The target is endoribonuclease YbeY from Moorella thermoacetica.

Target sequence: MECSINNQQADYPVGEELLSTLNRVLQAAAAAEGVAGEAEVSLTLVDDAAIKELNRTYRGVDAPTDVLSFALEEKGPDEPAYADPGGDKLLGDIIISVPTAVRQAGEYGHSLARELAFLAVHGFLHLLGYDHDTAAGAADMEARQEAILAGVGLRR

Starting minibinder sequence: DTLKERRYRGYIAIFRKFIGFYKRAYKRSGGKGRRDSKKVILILQAKLKATEEELAEEEALAAQ

This is the structural model for those sequences.
Amino acid sequence: MECSINNQQADYPVGEELLSTLNRVLQAAAAAEGVAGEAEVSLTLVDDAAIKELNRTYRGVDAPTDVLSFALEEKGPDEPAYADPGGDKLLGDIIISVPTAVRQAGEYGHSLARELAFLAVHGFLHLLGYDHDTAAGAADMEARQEAILAGVGLRR
Amino acid sequence: DTLKERRYRGYIAIFRKFIGFYKRAYKRSGGKGRRDSKKVILILQAKLKATEEELAEEEALAAQ
Repeated sequence: MECSINNQQADYPVGEELLSTLNRVLQAAAAAEGVAGEAEVSLTLVDDAAIKELNRTYRGVDAPTDVLSFALEEKGPDEPAYADPGGDKLLGDIIISVPTAVRQAGEYGHSLARELAFLAVHGFLHLLGYDHDTAAGAADMEARQEAILAGVGLRR
Repeated sequence: DTLKERRYRGYIAIFRKFIGFYKRAYKRSGGKGRRDSKKVILILQAKLKATEEELAEEEALAAQ
């Protein structure tokens, strides 16, 4: 799977070690979920203001959020067919607020690396169609997320 | 207007917002080699065009 990570915020430093960890985590998630090598995913790191603006339009909520999963492959109700420009299949973009991740890492007692990795995996599973609307679905997602994180050395 | 027309307007708003977001991100990168950003923009522009065309057809039929 092709993975591109784009840092679009400057509130907190994001060095090469952290970017490498996020890439490893997304590759591990792809392997665990059987995602084909021709697939692509994007991860975009933003601030609270940027994600709030997107969250308002996308979810109808005028507030920051920790992660948005912007699926490009799935279509909404009545959404028409479009002329695909071709190339490898782009699943979508995982958009994470780094300032929110920092606050959550502090609240949960985790490193920032662990929190960003968790949000990246969480967002990736949403791109694949998992949800946590039911207790069974939530438990399944949690188990998958923790197994992936443990596999790359990022335990709870 | 119809449920379809409302859905199309909703999709158009989402596609336009995200196109703007990714275009700004692409410019911050100096327009260099951010293949995923450019590809996302192209996909969204294709989705936007298709949805605008469907909305225009629905509006034209409603005017008859």

All structures and outcomes here come from comparing computer predictions of the complex, and none has been measured.

Q: Is the interaction with the target likely to be reinforced by the binder replacements K47N/A50Y/T51I?

A: No, it is predicted to be severely undermined. In the starting binder's second helix, K47 forms a salt bridge with target E79 and hydrogen bonds to the backbone of target L72, while A50 and T51 rest on target Y82 and P80, respectively. Asparagine is short and uncharged, so it cannot keep that salt bridge. The mutant has no reliable pose, however, and the blame cannot be divided among its replacements.

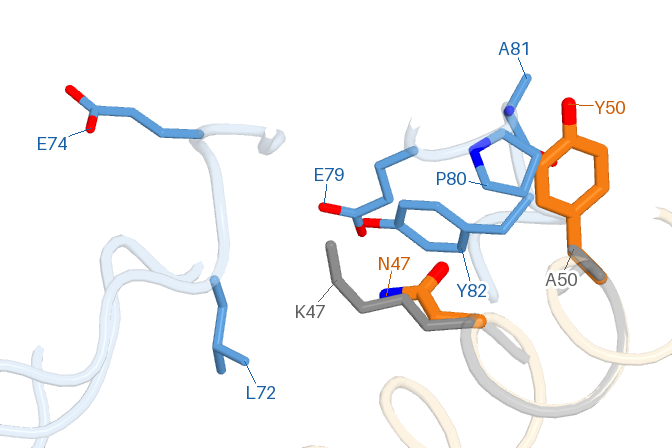
Binder K47N/A50Y overlaid on the starting pose near target L72, E79 and Y82, with old side chains gray, new ones orange and target residues blue. Each close-up shows one of several predicted models, with close polar atoms joined by dashes; the text goes by what most predictions agree on, which may be fewer bonds.

Q: What effect does A46I have on the binder's predicted affinity?

A: Predicted affinity drops sharply. Binder A46, in the second helix, lies against target Y82, and with isoleucine there the binder cannot be placed with confidence. A plausible reading is that the space beside this ring fits a methyl group but not a larger, branched side chain.

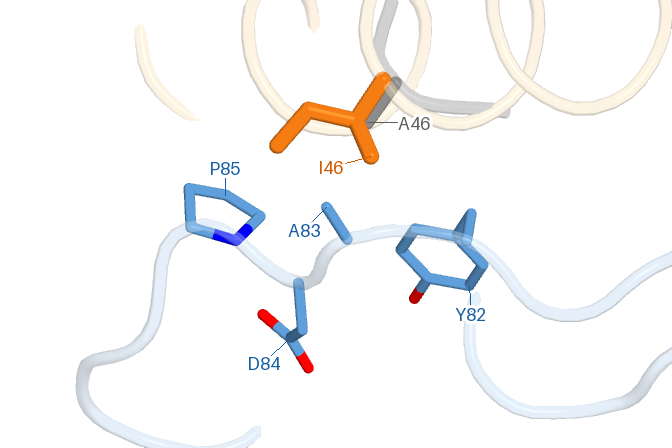
Binder A46I overlaid on the starting pose beside target Y82 and P85.

Q: Where does the Y11M/A46Y mutant land relative to the best design so far?

A: Far below it in the predictions. Binder Y11, in the first helix, lies along target G76, P77 and E79 and hydrogen bonds to the P77 backbone. Methionine lacks the hydroxyl for that bond, and tyrosine at binder position 46 may crowd target Y82. Either could explain why no dependable pose emerges.

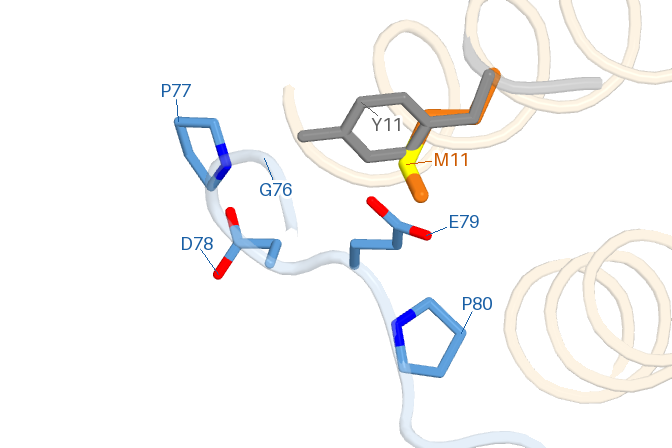
Binder Y11M overlaid on the starting pose along target G76 to P80.

Q: Is K17Y/K39R likely to reinforce the interaction?

A: No, the modelled interaction is much weaker. In the first helix, binder K17 has a salt bridge with target E53, whereas tyrosine simply rests against target E53, L54 and T57. In the second, binder K39 pairs with target E40 and touches target L90. Arginine gives up both contacts and lies along target G86 to D88, bonding to the backbone. Lost charge pairing may contribute, but neither replacement is tested alone.

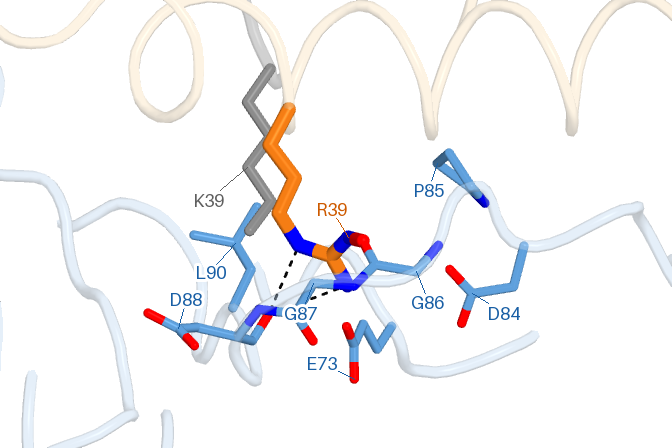
Binder K39R with target G86, G87, D88 and L90.

Q: How does Y8R/F21Y affect the expected affinity?

A: Expected affinity falls steeply, and the binder's placement becomes uncertain. Both positions are in the first helix, where Y8 touches target D78 and F21 sits on target T44, V46 and L54. Burying a hydroxyl in that largely nonpolar patch could be costly, though losing the ring at binder position 8 could matter too.

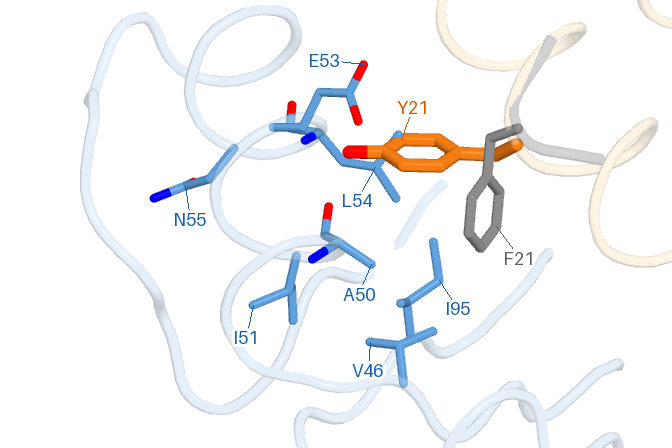
Binder F21Y overlaid on the starting pose among target V46, L54 and I95.

Q: Where does K17E land against the best design so far?

A: About on par in the predictions, so the starting design stays. Glutamate still touches target T57, but it turns the salt bridge with target E53 into a meeting of like charges. Elsewhere, binder L42 loses contact with target P85. The bridge seems to bring little net benefit, perhaps because the lysine also sits near the positive charge of target R56.

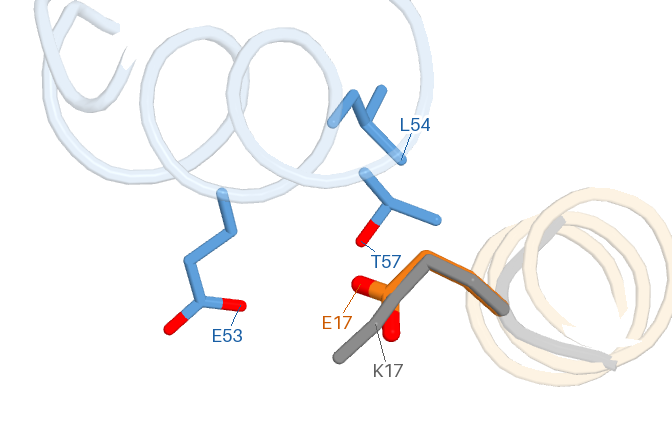
Binder K17E with target E53, L54 and T57.

Q: Is the interaction likely to be strengthened by K47F/T51L?

A: No, it is predicted to be greatly weakened, with no trustworthy pose. Binder K47 and T51 face the target loop carrying L72, E79, P80 and Y82. Phenylalanine could offer nonpolar contact there, but it can supply neither the lysine's salt bridge nor its hydrogen bond. This mutant does not separate that loss from the effect of the leucine.

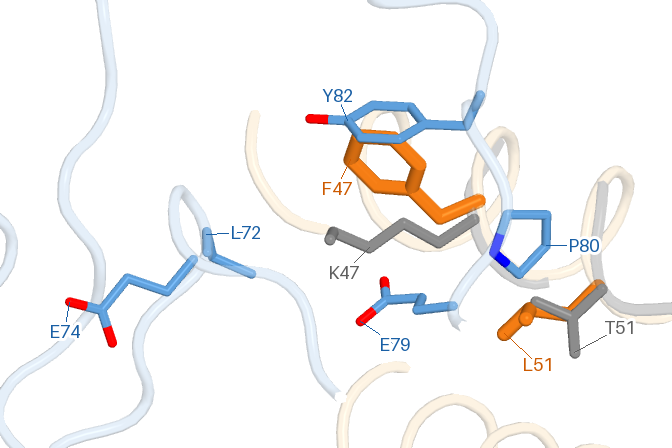
Binder K47F/T51L overlaid on the starting pose near target L72, E79, P80 and Y82.

Q: What does T51L alone do to the computed affinity?

A: Computed affinity decreases greatly. Binder T51 touches target P80, and the longer leucine may fit poorly there, although the mutant's pose is too uncertain to show it. Since this replacement is damaging by itself, the previous result cannot be pinned on K47F.

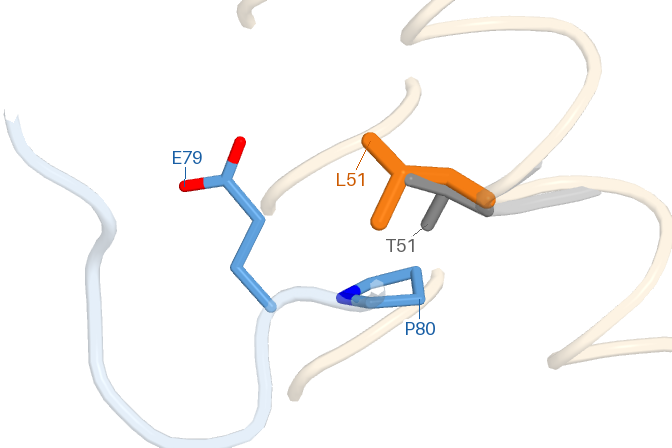
Binder T51L overlaid on the starting pose beside target E79 and P80.

Q: Where does A25Q/K39Y/I43S rank against the best design so far?

A: It is predicted to rank far lower. Binder A25 touches target Q8, binder K39 pairs with target E40, and binder I43 nestles among target Y82, P85 and L90. The mutant adds bulk at the first site, removes the charge at the second and strips nonpolar surface from the third. It finds no convincing pose, and any of these changes could be responsible.

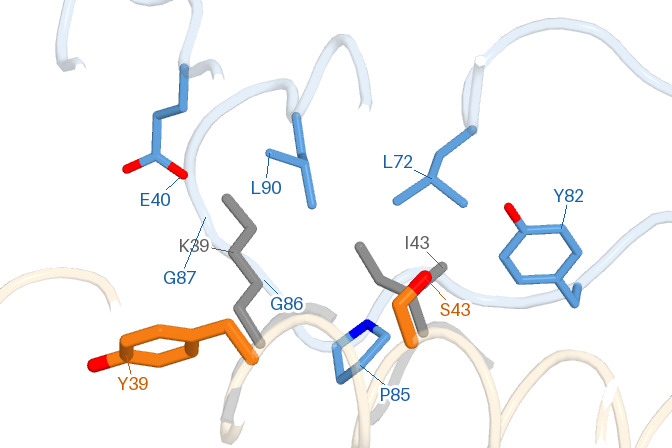
Binder K39Y/I43S with target E40, Y82, P85 and L90.

Q: Is Y11A/A13D/R28H likely to reinforce the interaction?

A: No, the prediction is a large loss, with no settled placement. All three sit in the binder's first helix. Alanine removes the ring that lies on the target loop around P77, and histidine may be too short to keep arginine's hydrogen bond to target Q8. Binder A13 only grazes target T57. The separate costs are unknown.

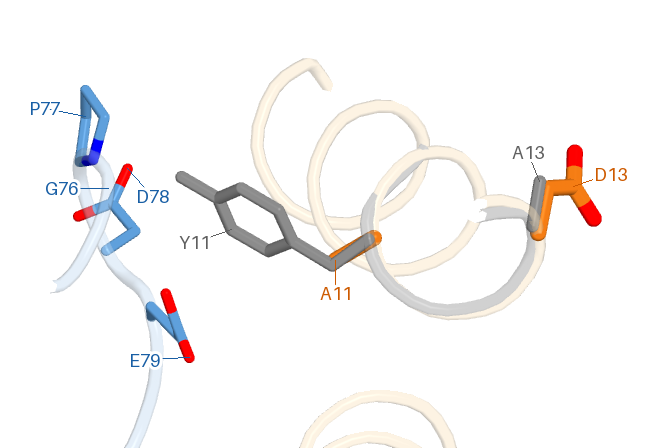
Binder Y11A/A13D overlaid on the starting pose, with target G76 to E79.

Q: What is the effect of G33A/V40L on predicted affinity?

A: Predicted affinity increases, and this mutant becomes the best design so far. In the second helix, binder A33 touches target N6, where glycine had no steady contact, and L40 keeps valine's partners, target L72 and L90. Binder F21 also gains target I95 and binder R28 engages target Q8 more closely, while some second-helix contacts disappear, including that of binder L44 with target L72. Both new residues favor helices more than the old ones, which may help, but neither can be credited alone.

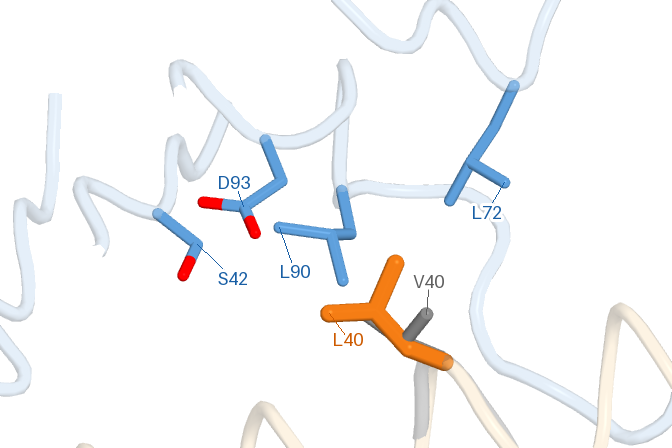
Binder V40L with target S42, L72, L90 and D93.

Q: Where does Y11E/F21W/D36I land relative to the design carrying G33A/V40L?

A: Far below it, according to the predictions, and without a reliable pose. Glutamate at binder position 11 trades a ring for a negative charge near target E79. Tryptophan may be too large for the patch of target T44, V46, L54 and I95. Isoleucine removes binder D36's hydrogen bond to target S4, but also its unfavorable charge near target E40, so its part is unclear.

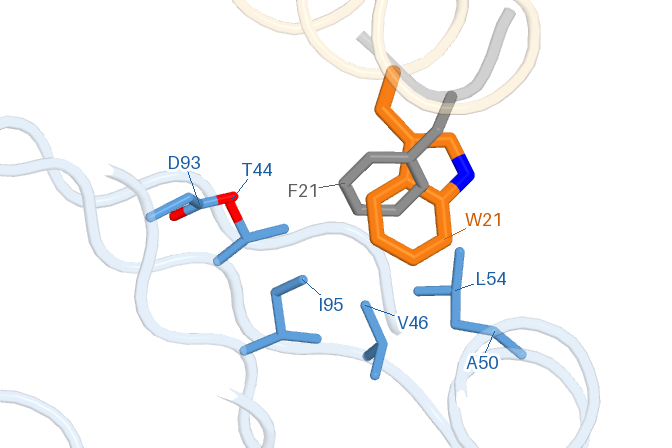
Binder F21W among target T44, V46, L54 and I95.

Q: Is Y11Q alone likely to strengthen the interaction?

A: No, it is expected to weaken it severely, and the pose is no longer well defined. Glutamine can form hydrogen bonds, but it lacks the broad ring that binder Y11 lays against target G76, P77 and E79. This suggests that the tyrosine itself matters, in keeping with the mutants carrying methionine, alanine or glutamate there.

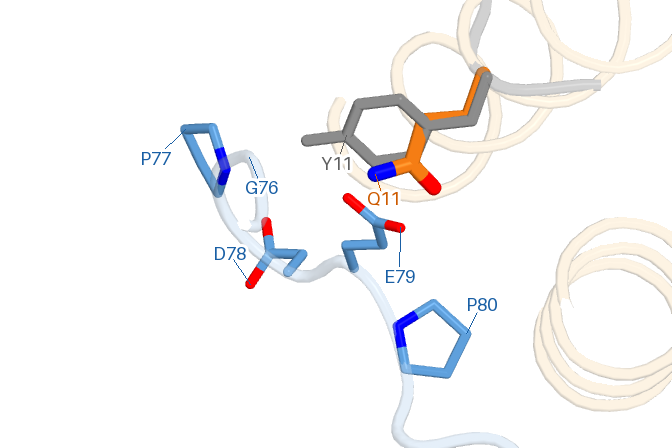
Binder Y11Q overlaid on the earlier pose along target G76 to P80.

Q: How does K4N change the modelled affinity?

A: Modelled affinity is much lower. Binder K4, near the start of the first helix, rests against target D78, and the mutant cannot be positioned with any certainty. A positive charge may suit this acidic loop, but so modest a contact does not explain the size of the loss.

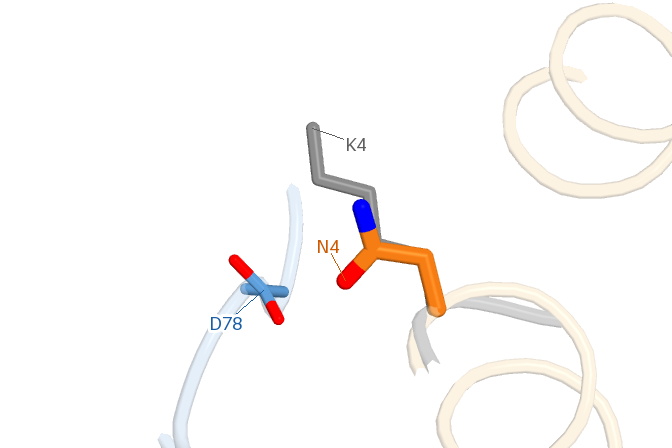
Binder K4N overlaid on the earlier pose beside target D78.

Q: Where does R7H/L42E/E54A stand relative to the best design so far?

A: Above it in the predictions, so all three replacements are carried forward. Binder H7 keeps arginine's contact with target P77 and exchanges the salt bridge to target D78 for a hydrogen bond. In the second helix, E42 only brushes target P85, where leucine made fuller contact, and A54 still touches target P80. Removing a negative charge at binder position 54 may suit the acidic loop, but the contacts offer no clear cause for the gain.

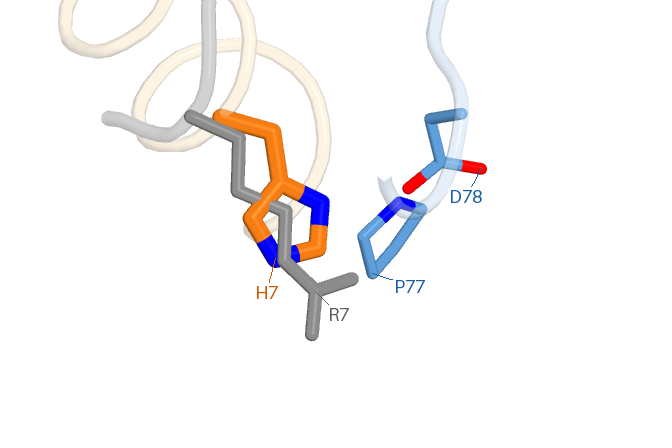
Binder R7H with target P77 and D78.

Q: Is the interaction likely to be reinforced by F18M?

A: No, it is predicted to be badly undermined. Binder F18, in the middle of the first helix, spans target L54, Y58 and F70. Methionine reaches only F70, and binder Y22 loses its own contact with that ring. A new salt bridge between binder K32 and target E2 does not compensate. The patch appears to need aromatic breadth that a slender nonpolar chain cannot provide.

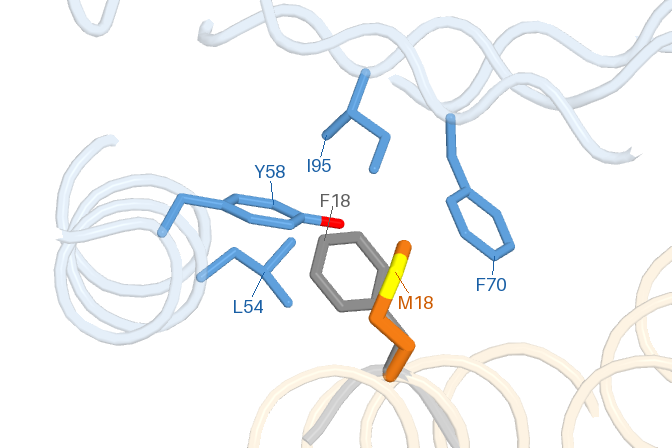
Binder F18M with target L54, Y58, F70 and I95.

Q: What does A25T/A33S do to the expected affinity?

A: Expected affinity decreases. Binder T25 touches target Q8 as alanine did, but S33 loses its hold on target N6, and binder F21 parts from target I95. Gains elsewhere, such as binder I14 against target F70, do not make up the difference. Both new residues are more polar and less helix-favoring than alanine, and either may contribute.

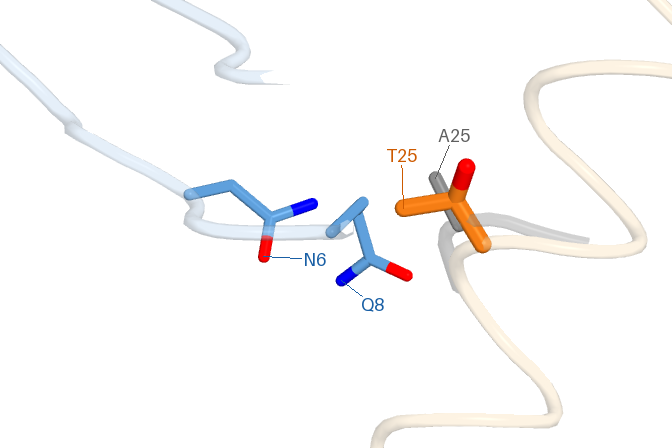
Binder A25T with target N6 and Q8.

Q: Where does D36M land relative to the best design so far?

A: It is predicted to land above it, and the replacement is kept. Binder D36, in the second helix, hydrogen bonds to target S4 but sits near the like charge of target E40. Methionine instead lies across target S4, E40, S42 and L90. Binder K32 gains a salt bridge with target E2, while binder F21 and L40 lose target I95 and L72, respectively. The gain probably reflects relieved repulsion and fuller coverage of the target's strands.

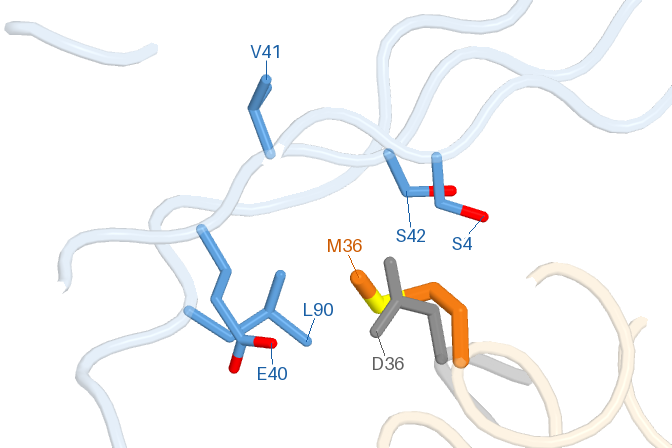
Binder D36M with target S4, E40, S42 and L90.

The best design overall carries R7H/G33A/D36M/V40L/L42E/E54A. It is predicted to rank far above the start, with a confidently modelled interface.

Its sequence: DTLKERHYRGYIAIFRKFIGFYKRAYKRSGGKARRMSKKLIEILQAKLKATEEALAEEEALAAQ

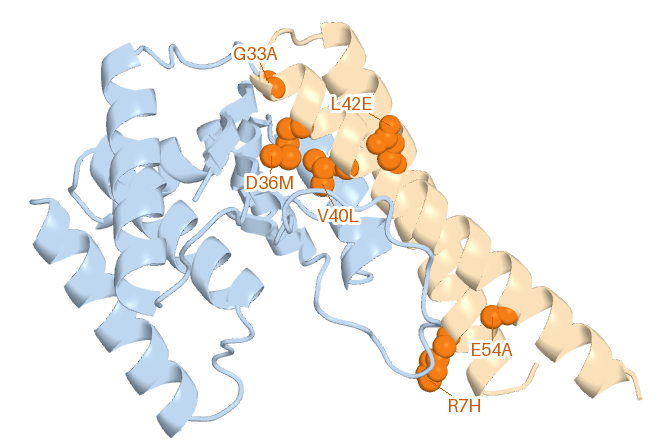
The whole final complex, with the target pale blue, the binder pale orange and the side chains that differ from the start as orange spheres.

On the binder's first helix, the predictions favor aromatic side chains. The clearest cases are Y11, on the target loop around P77, and F18, on target L54, Y58 and F70. Binder F21 covers target T44, V46 and L54, though it is only replaced in combination, and binder Y22, which is never varied, hydrogen bonds to target D93. Lysine is preferred to asparagine at binder position 4, while position 17 tolerates a charge reversal.

On the second helix, the predictions favor an uncharged, flexible methionine at position 36 and a small alanine at 46, against target Y82. Binder A33 and L40 are supported as a pair, and E42 and A54 as a group with H7 of the first helix. The best design also keeps nonpolar I43 against the target loop, along with K39 and K47, which pair with target E40 and E79, although no mutant isolates these three.

The predictions argue against removing the rings at binder positions 11 and 18, adding bulk at 46 or 51, and leaving a negative charge at 36 beside target E40.